# Tuning a minibinder's loop and helices against AcuB

The starting design was a 64-residue minibinder, a long N-terminal loop followed by two helices, with all three parts resting on the acetoin utilization protein AcuB from Gammaproteobacteria. Every structure and binding effect described here was computed rather than measured.

Target sequence: MIVANIMTKKVHTVAPEEKLSELRAIFSQVNYRHLLVEENDKLIGVVSDRDVLAHLSPFIDTGSERASDRSLLELRVREIMSNKLVTIDSGTLIDSASILLLENHISCLPVVDAEMAIEGVISWKDILQYHVYGVDTTLQGSPF

Starting binder: HSSDDSSFYYSIYSEEYEIIAKKILTALRLIRKARRKGDEEAVRKLREILKALIIGLILFEDQQ

The predicted pose of the binder on its target:
Amino acid sequence: MIVANIMTKKVHTVAPEEKLSELRAIFSQVNYRHLLVEENDKLIGVVSDRDVLAHLSPFIDTGSERASDRSLLELRVREIMSNKLVTIDSGTLIDSASILLLENHISCLPVVDAEMAIEGVISWKDILQYHVYGVDTTLQGSPF
Amino acid sequence: HSSDDSSFYYSIYSEEYEIIAKKILTALRLIRKARRKGDEEAVRKLREILKALIIGLILFEDQQ
Repeated sequence: MIVANIMTKKVHTVAPEEKLSELRAIFSQVNYRHLLVEENDKLIGVVSDRDVLAHLSPFIDTGSERASDRSLLELRVREIMSNKLVTIDSGTLIDSASILLLENHISCLPVVDAEMAIEGVISWKDILQYHVYGVDTTLQGSPF
Repeated sequence: HSSDDSSFYYSIYSEEYEIIAKKILTALRLIRKARRKGDEEAVRKLREILKALIIGLILFEDQQ
């Protein structure tokens, strides 16, 4: 079976010039933990909710907040995203995608065409659903 | 162990992760071997093990 049959096709993307405050707001409203970074219709990076949290002070929006804590919200996605991309095409075997996730110590794989245009994303949750239900049960609304 | 990565996209490394990951890799290899032999009972049993391992990995990731 190939990743095209099980991948999440509705992928939320952000621009590299968007701010961490915007990413924090997005992640507060959704269940998925990664955003793909897109510029000029091409994948250029990946950022996670953990990446956002790692760059923010625990004092933001508290009585102990300082001006230096607030300035972290102005960081741009380009400054914190991963540029070291592991990508696959939609014809990749599911087992090959599983191996790539494990060998690269990553939690999702962007699925792109030859021009790096985003076609989807695959995670362990997609792979689990395949092993539990097969390909016919993948109509769930989660992007990851 | 590999070098640390500051991105959480690439920083899911620990002894616990490595143990689960090696078991998943082993299960995938054994499933491929069983399919080549036409051993459908072994494939079914190994897929149950693989599902349990993947659930464990998802739970580990969610705690990070």

In the binder's loop, F8 lay against target R50, D51 and A54, while Y9 and Y10 gathered around target S82 and I106. Helix 1 covered target L102 and H105. Helix 2 laid I54, L57 and I58 along the surface around target W124 and L128, and its D62 formed a salt bridge with target R33.

Each candidate added several binder swaps to the incumbent, the best design up to that point.

## The binder's tail and the surface around target H105

Here's the takeaway for L28I+D62E+Q64F: predicted binding deteriorated. I28 packed against target D95, which leucine had only grazed. The longer E62 moved its salt bridge from target R33 to K125, and F64 kept the tail's backbone hydrogen bond to target R50. Meanwhile, binder F8 lost its hold on target R50 and D51, which may have outweighed the new contacts.

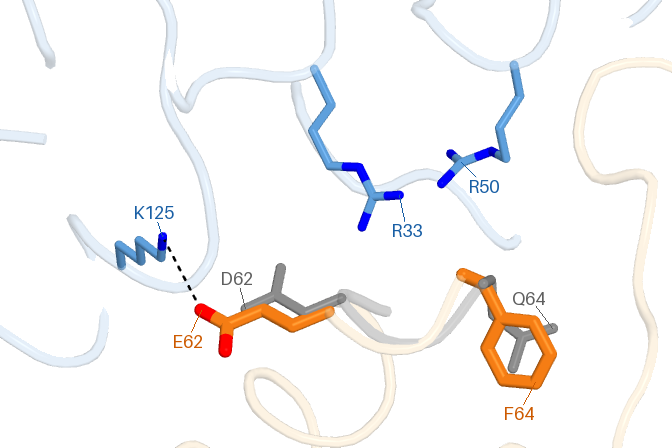
D62E+Q64F near target R33, R50 and K125, with old side chains gray, new ones orange and target residues blue. In every panel, a dashed line is a polar contact in that particular model; a bond that most other predictions lack is treated as absent in the text.

The predicted effect of Y13L+Y17H+L50F on binding was strongly detrimental. Both tyrosines had rested on target H105, whereas L13 made no lasting contact and H17 only brushed it. F50 still met target H131, but binder F8 lost its packing. Thinner cover over H105 and a loosened loop plausibly shared the blame.

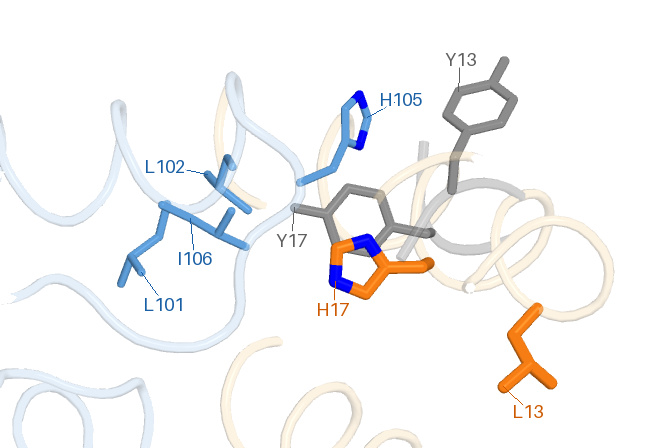
Y13L+Y17H beside target L101, L102, H105 and I106.

## Loop aromatics and the helical faces

Following Y9F+K51Y+I58H, the modelled complex was far less stable. Y9 had hydrogen-bonded to the backbone of target C108, K51 had lain across target L128, H131 and V132, and I58 had packed on target W124, K125 and L128. The swaps removed a hydroxyl and put two rings on the helical face, but the candidate could not be placed reliably, leaving the cause unresolved.

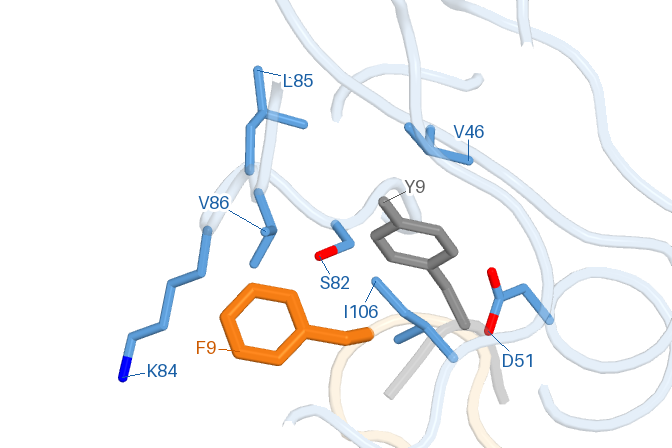
Y9F among target V46, S82, V86 and I106.

For F8G+Y9L+K22D, the takeaway was that predicted binding held steady. G8 gave up the phenylalanine's contacts, and L9 left the tyrosine's site to skim target H34, R50 and S107. Binder position 22 stayed off the interface. The contacts did not explain why these losses cost so little, and the starting design remained the incumbent.

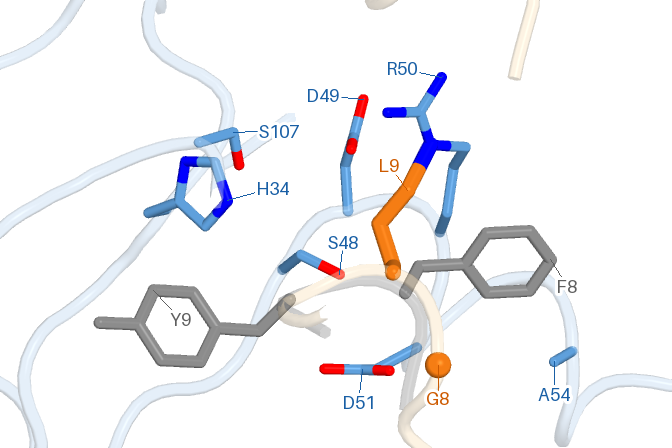
F8G+Y9L near target H34, R50, D51 and S107.

The computed effect of I24F+L28S+I54Y was severely detrimental. I24 had sat on target L102 and I54 on target W124 and L128, with L28 making only light contact. No trustworthy pose emerged for the candidate. Aromatic rings may have crowded sites that suited isoleucine, although the polar serine could also have contributed.

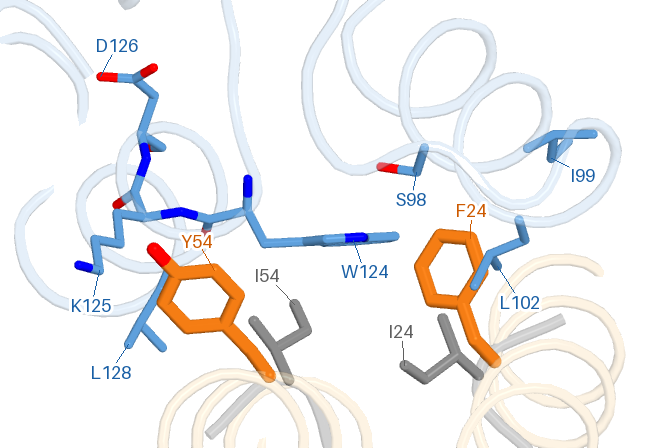
I24F+I54Y, laid onto the earlier design's pose, near target L102, W124 and L128.

Following D5Y+S11V+K51A, the complex was predicted to be more stable. Where serine had hardly reached target H105, V11 paired backbone to backbone with it and packed on target H105, I106 and S107. Valine favors an extended backbone, which may have encouraged that pairing. A51 surrendered most of the lysine's packing, and binder position 5 stayed out of contact. Elsewhere, binder R35 gained a salt bridge to target D95, and binder R47 bonded to the backbone of target Y130. All three swaps were carried forward.

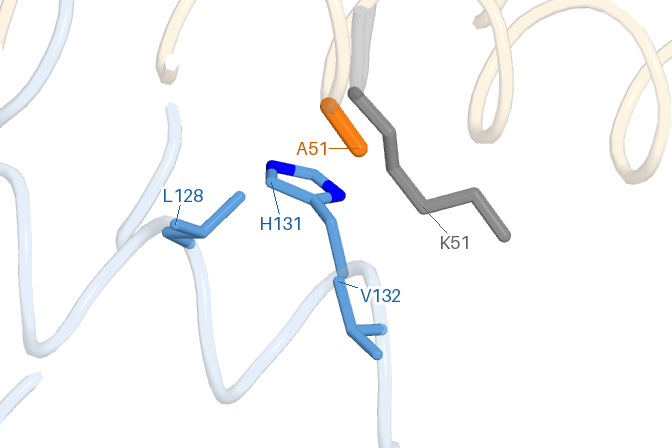
K51A beside target L128, H131 and V132.

The takeaway for F8G+Y13I+A21R: predicted binding improved. G8 lost the ring's packing but made backbone hydrogen bonds to target R50 and D51. I13 settled on target H105, which Y13 had no longer held in the incumbent. The long R21 covered target L102 and H105 and bonded to the L102 backbone, where alanine had scarcely reached, and binder Y17 gained a hydrogen bond to H105. Fuller enclosure of that histidine probably helped. This candidate became the incumbent.

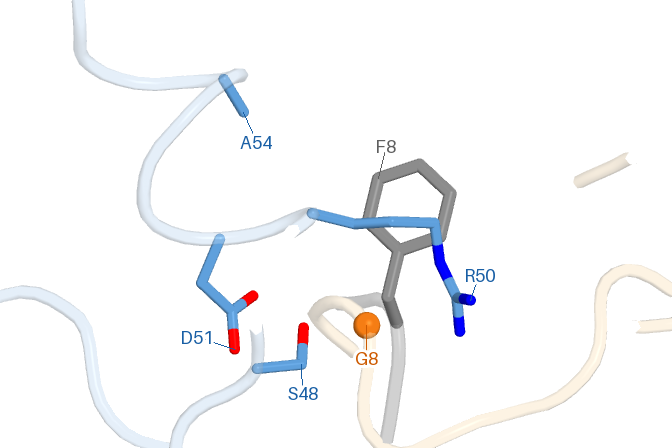
F8G beside target S48, R50, D51 and A54.

## The pocket by target V46 and its R50 rim

The effect of Y9W+E61I+D62E on predicted binding was neutral. W9 kept much of the tyrosine's packing, reached target H34 and P110, and hydrogen-bonded to the backbone of target C108 in place of V86. I61 leaned on target S107, and E62 switched from target R33 to K125. Binder Y10 lost its bond to target K84, so gains and losses may have cancelled. The incumbent stayed.

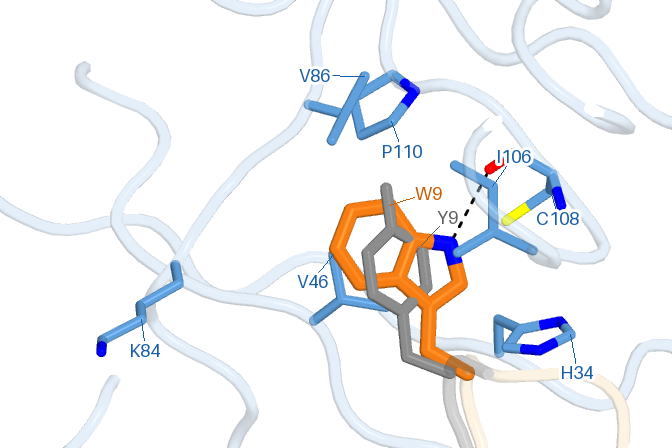
Y9W among target H34, V46, I106, C108 and P110.

Following Y9F+A52E+G56A, the modelled complex was about equally stable. Lacking a hydroxyl, F9 lost the bond to target V86, but it reached target H34, L36 and P110 and paired its backbone with target S107. Neither helix swap made steady contact, and none of the three was kept. Phenylalanine's acceptability here suggested that K51Y or I58H had driven the earlier decline, though the surrounding sequence differed.

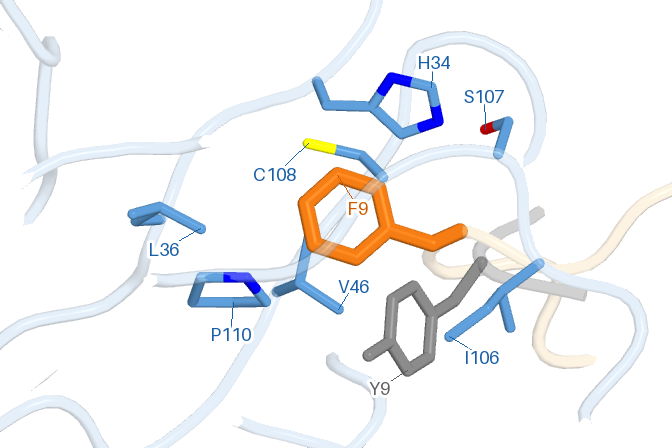
Y9F among target H34, L36, V46, C108 and P110.

Here's the takeaway for G8M+R47K+I58Q: predicted binding deteriorated sharply. M8 traded glycine's backbone hydrogen bonds for packing on target R50. K47 only grazed target Y130 and H131, where arginine's broad guanidinium group had offered hydrogen bonds. The polar Q58 kept target W124 but lost K125 and L128. Each site gave something up, so no single cause stood out.

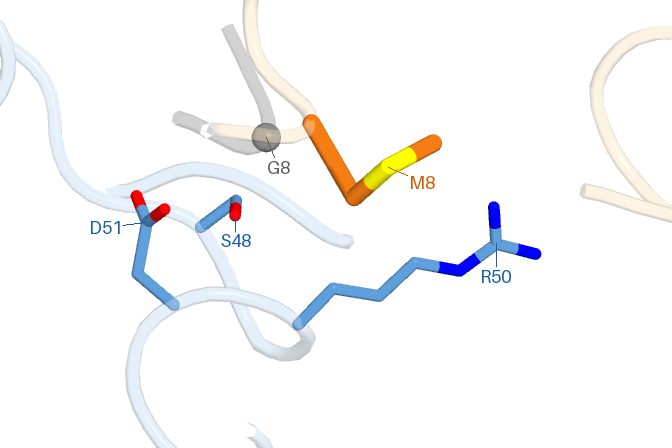
G8M beside target S48, R50 and D51.

## The binder's cover over target H105 and I106

The predicted effect of Y10Q+I13V+Y17R was detrimental. Y10 had bonded to the backbone of target K84 and packed on target I106, while I13 and Y17 had flanked target H105. None of the replacements held a steady contact, and binder Y9 lost its bond to target V86. Smaller or more flexible side chains apparently supported this region less well.

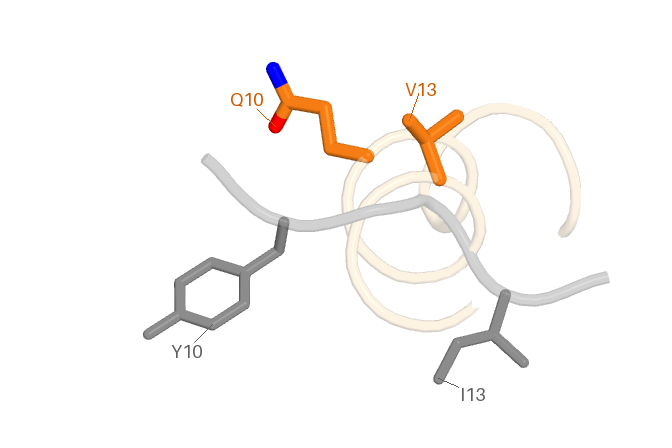
Y10Q+I13V, with the old binder laid onto the new pose and no target residue near enough to draw.

Following Y10M+R21Q+E61K, the computed complex was less stable. M10 packed on target H105 and I106 but lacked the tyrosine's hydrogen bond. The shorter Q21 retained its bond to target L102 while losing H105. K61 brought a positive charge close to target R50, so repulsion may have compounded these losses.

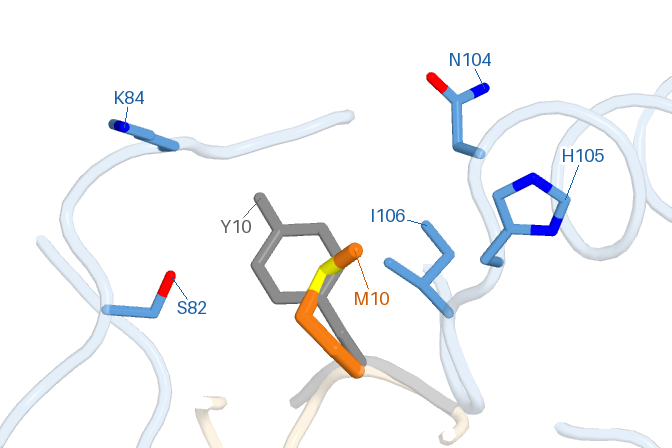
Y10M near target K84, N104, H105 and I106.

## Helix 2 along target W124, L128 and H131

For L28V+I54S+I58Y, the takeaway was a large drop in predicted binding. V28 stayed on target D95, exchanging target S98 for I99. S54 still met target W124 and L128, though with much less nonpolar surface to offer, and Y58 lost W124. Binder Y17 also let go of target H105. Poorer burial of the tryptophan was one plausible cause.

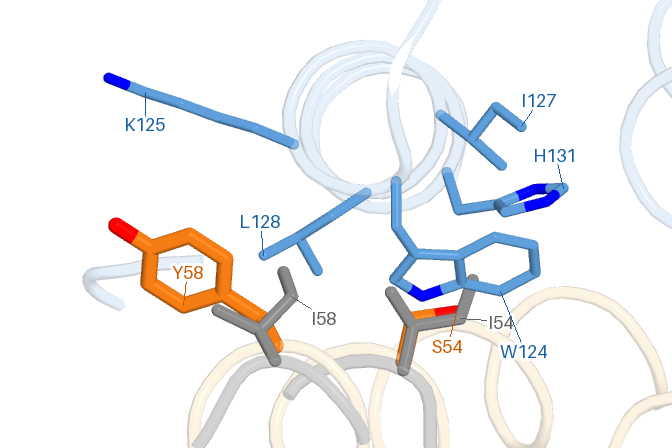
I54S+I58Y against target W124, K125 and L128.

The effect of L50F+L57I+D62E on modelled binding was unfavorable. F50 and I57 kept their predecessors' partners, target H131 and W124 respectively, and E62 again moved its salt bridge to target K125. These contacts offered no clear explanation. Because D62E had also appeared in a neutral candidate, the altered hydrophobic shapes were the likelier suspects.

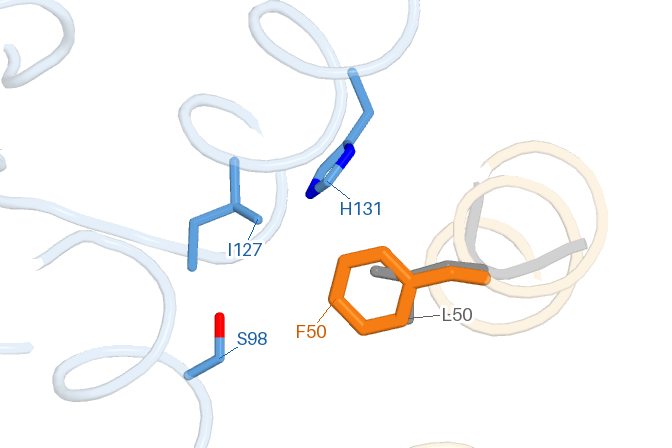
L50F near target S98, I127 and H131.

## The target's stretch from D95 to S107 and the adjoining helix

Following Y10R+I13Q+E61V, the complex was predicted to be about as stable as before. R10 gave up target K84 and I106 but bonded to the backbone of target N104. Q13 preserved packing on target H105 and added a hydrogen bond, while V61 remained peripheral. Polar replacements seemed tolerable when they found partners, but the incumbent was retained.

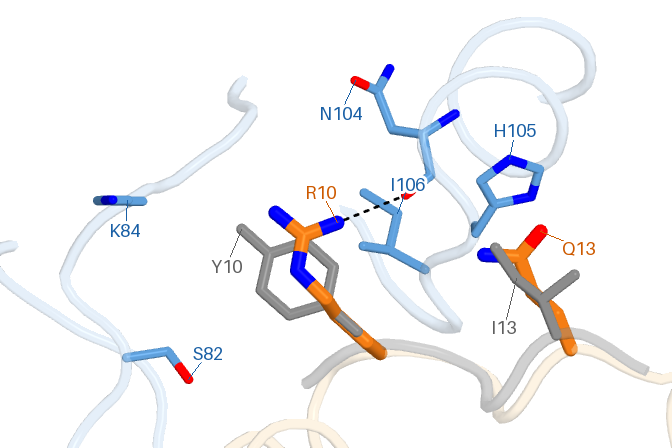
Y10R+I13Q around target K84, N104, H105 and I106.

The takeaway for Y10S+V11L+R21I: predicted binding weakened. L11 reproduced the valine's contacts, but the short S10 lost the bond to target K84 and only skimmed target H105 and I106. I21 stayed on target L102 without the arginine's hydrogen bond or its reach to H105. The losses pointed toward binder positions 10 and 21 without separating them.

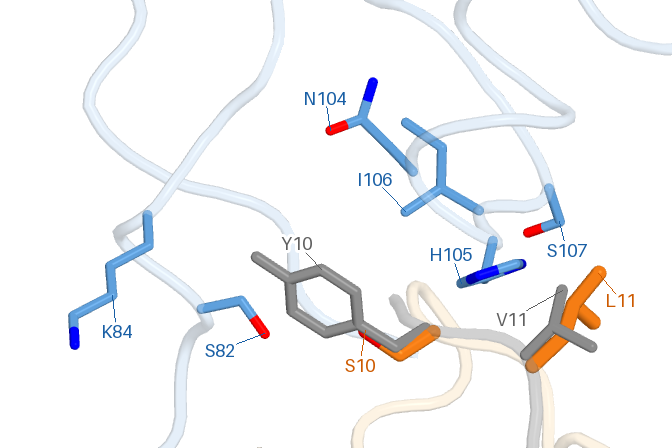
Y10S+V11L near target K84, H105, I106 and S107.

The computed effect of I13V+L28F+L57E was detrimental. All three kept their partners: V13 on target H105, F28 on target D95 and S98, and E57 on target W124. Pressing a carboxylate against tryptophan may have carried a desolvation cost that leucine had avoided. Binder R47 also lost its bond to target Y130 and its packing on target H131.

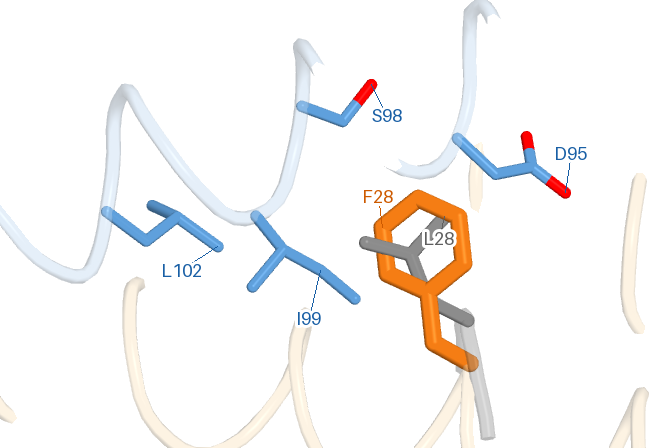
L28F beside target D95, S98, I99 and L102.

Following Y17Q+R35L+I58V, the modelled complex was much less stable. Q17 lost the tyrosine's grip on target H105, and binder R21 slipped off it too. The uncharged L35 could not form a salt bridge with target D95, although binder R47 took up that role. V58, one carbon smaller than isoleucine, no longer reached target L128. Weakening both helices at once probably explained the size of the drop.

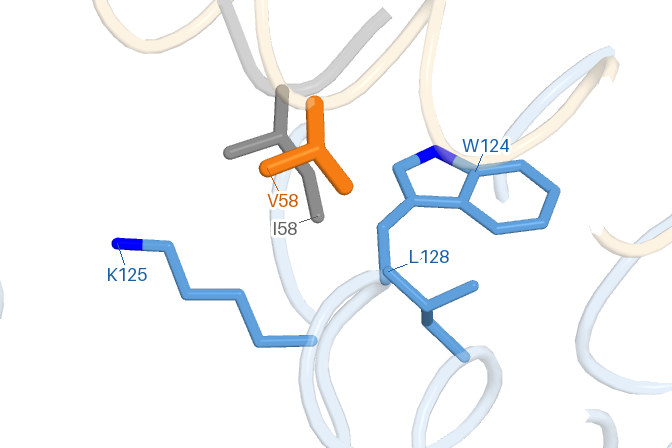
I58V against target W124, K125 and L128.

## The interface as a whole

The best design combined D5Y+S11V+K51A with F8G+Y13I+A21R. It was predicted to bind far better than the start, and its interface was modelled with confidence.

Final binder: HSSDYSSGYYVIISEEYEIIRKKILTALRLIRKARRKGDEEAVRKLREILAALIIGLILFEDQQ

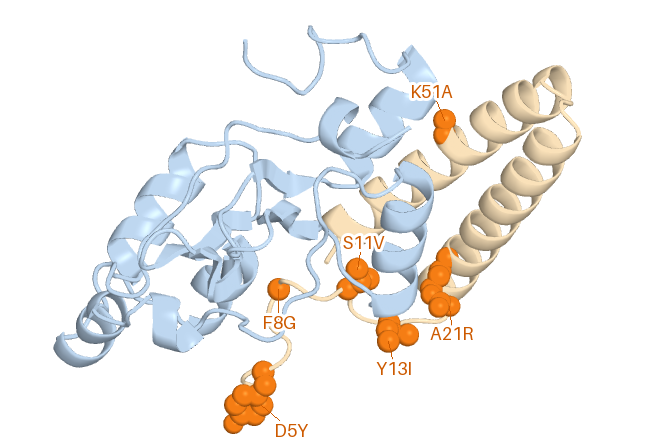
The final complex, with the target pale blue, the binder pale orange and side chains that differ from the start as orange spheres.

Because swaps always came in groups, the preferences of individual positions remain inferences. In the binder's loop, the predictions favored glycine at 8, bonding through its backbone to target R50 and D51, and valine at 11, pairing with the backbone of target H105. Position 9 filled the pocket by target V46 and I106 with tyrosine, phenylalanine or tryptophan. Position 10 fared best with tyrosine or arginine, each hydrogen-bonded to the target's backbone.

Around target L102 and H105, the predictions favored close cover from the binder: isoleucine or glutamine at 13, tyrosine at 17 and arginine at 21, backed by the aliphatic I24, L25 and L28. Toward the edges, binder R35 paired with target D95, binder R47 with target Y130 and H131, and binder D62 with target R33, although that last bridge appeared dispensable.

Along target W124, L128 and H131, they favored the binder's original L50, I54, L57 and I58, with alanine sufficient at 51. Every candidate that altered I54 or I58 was predicted to bind far worse. The changes to avoid, by these predictions, were polar, aromatic or shortened side chains on that helical face, a positive charge beside target R50, and swaps that uncovered target H105.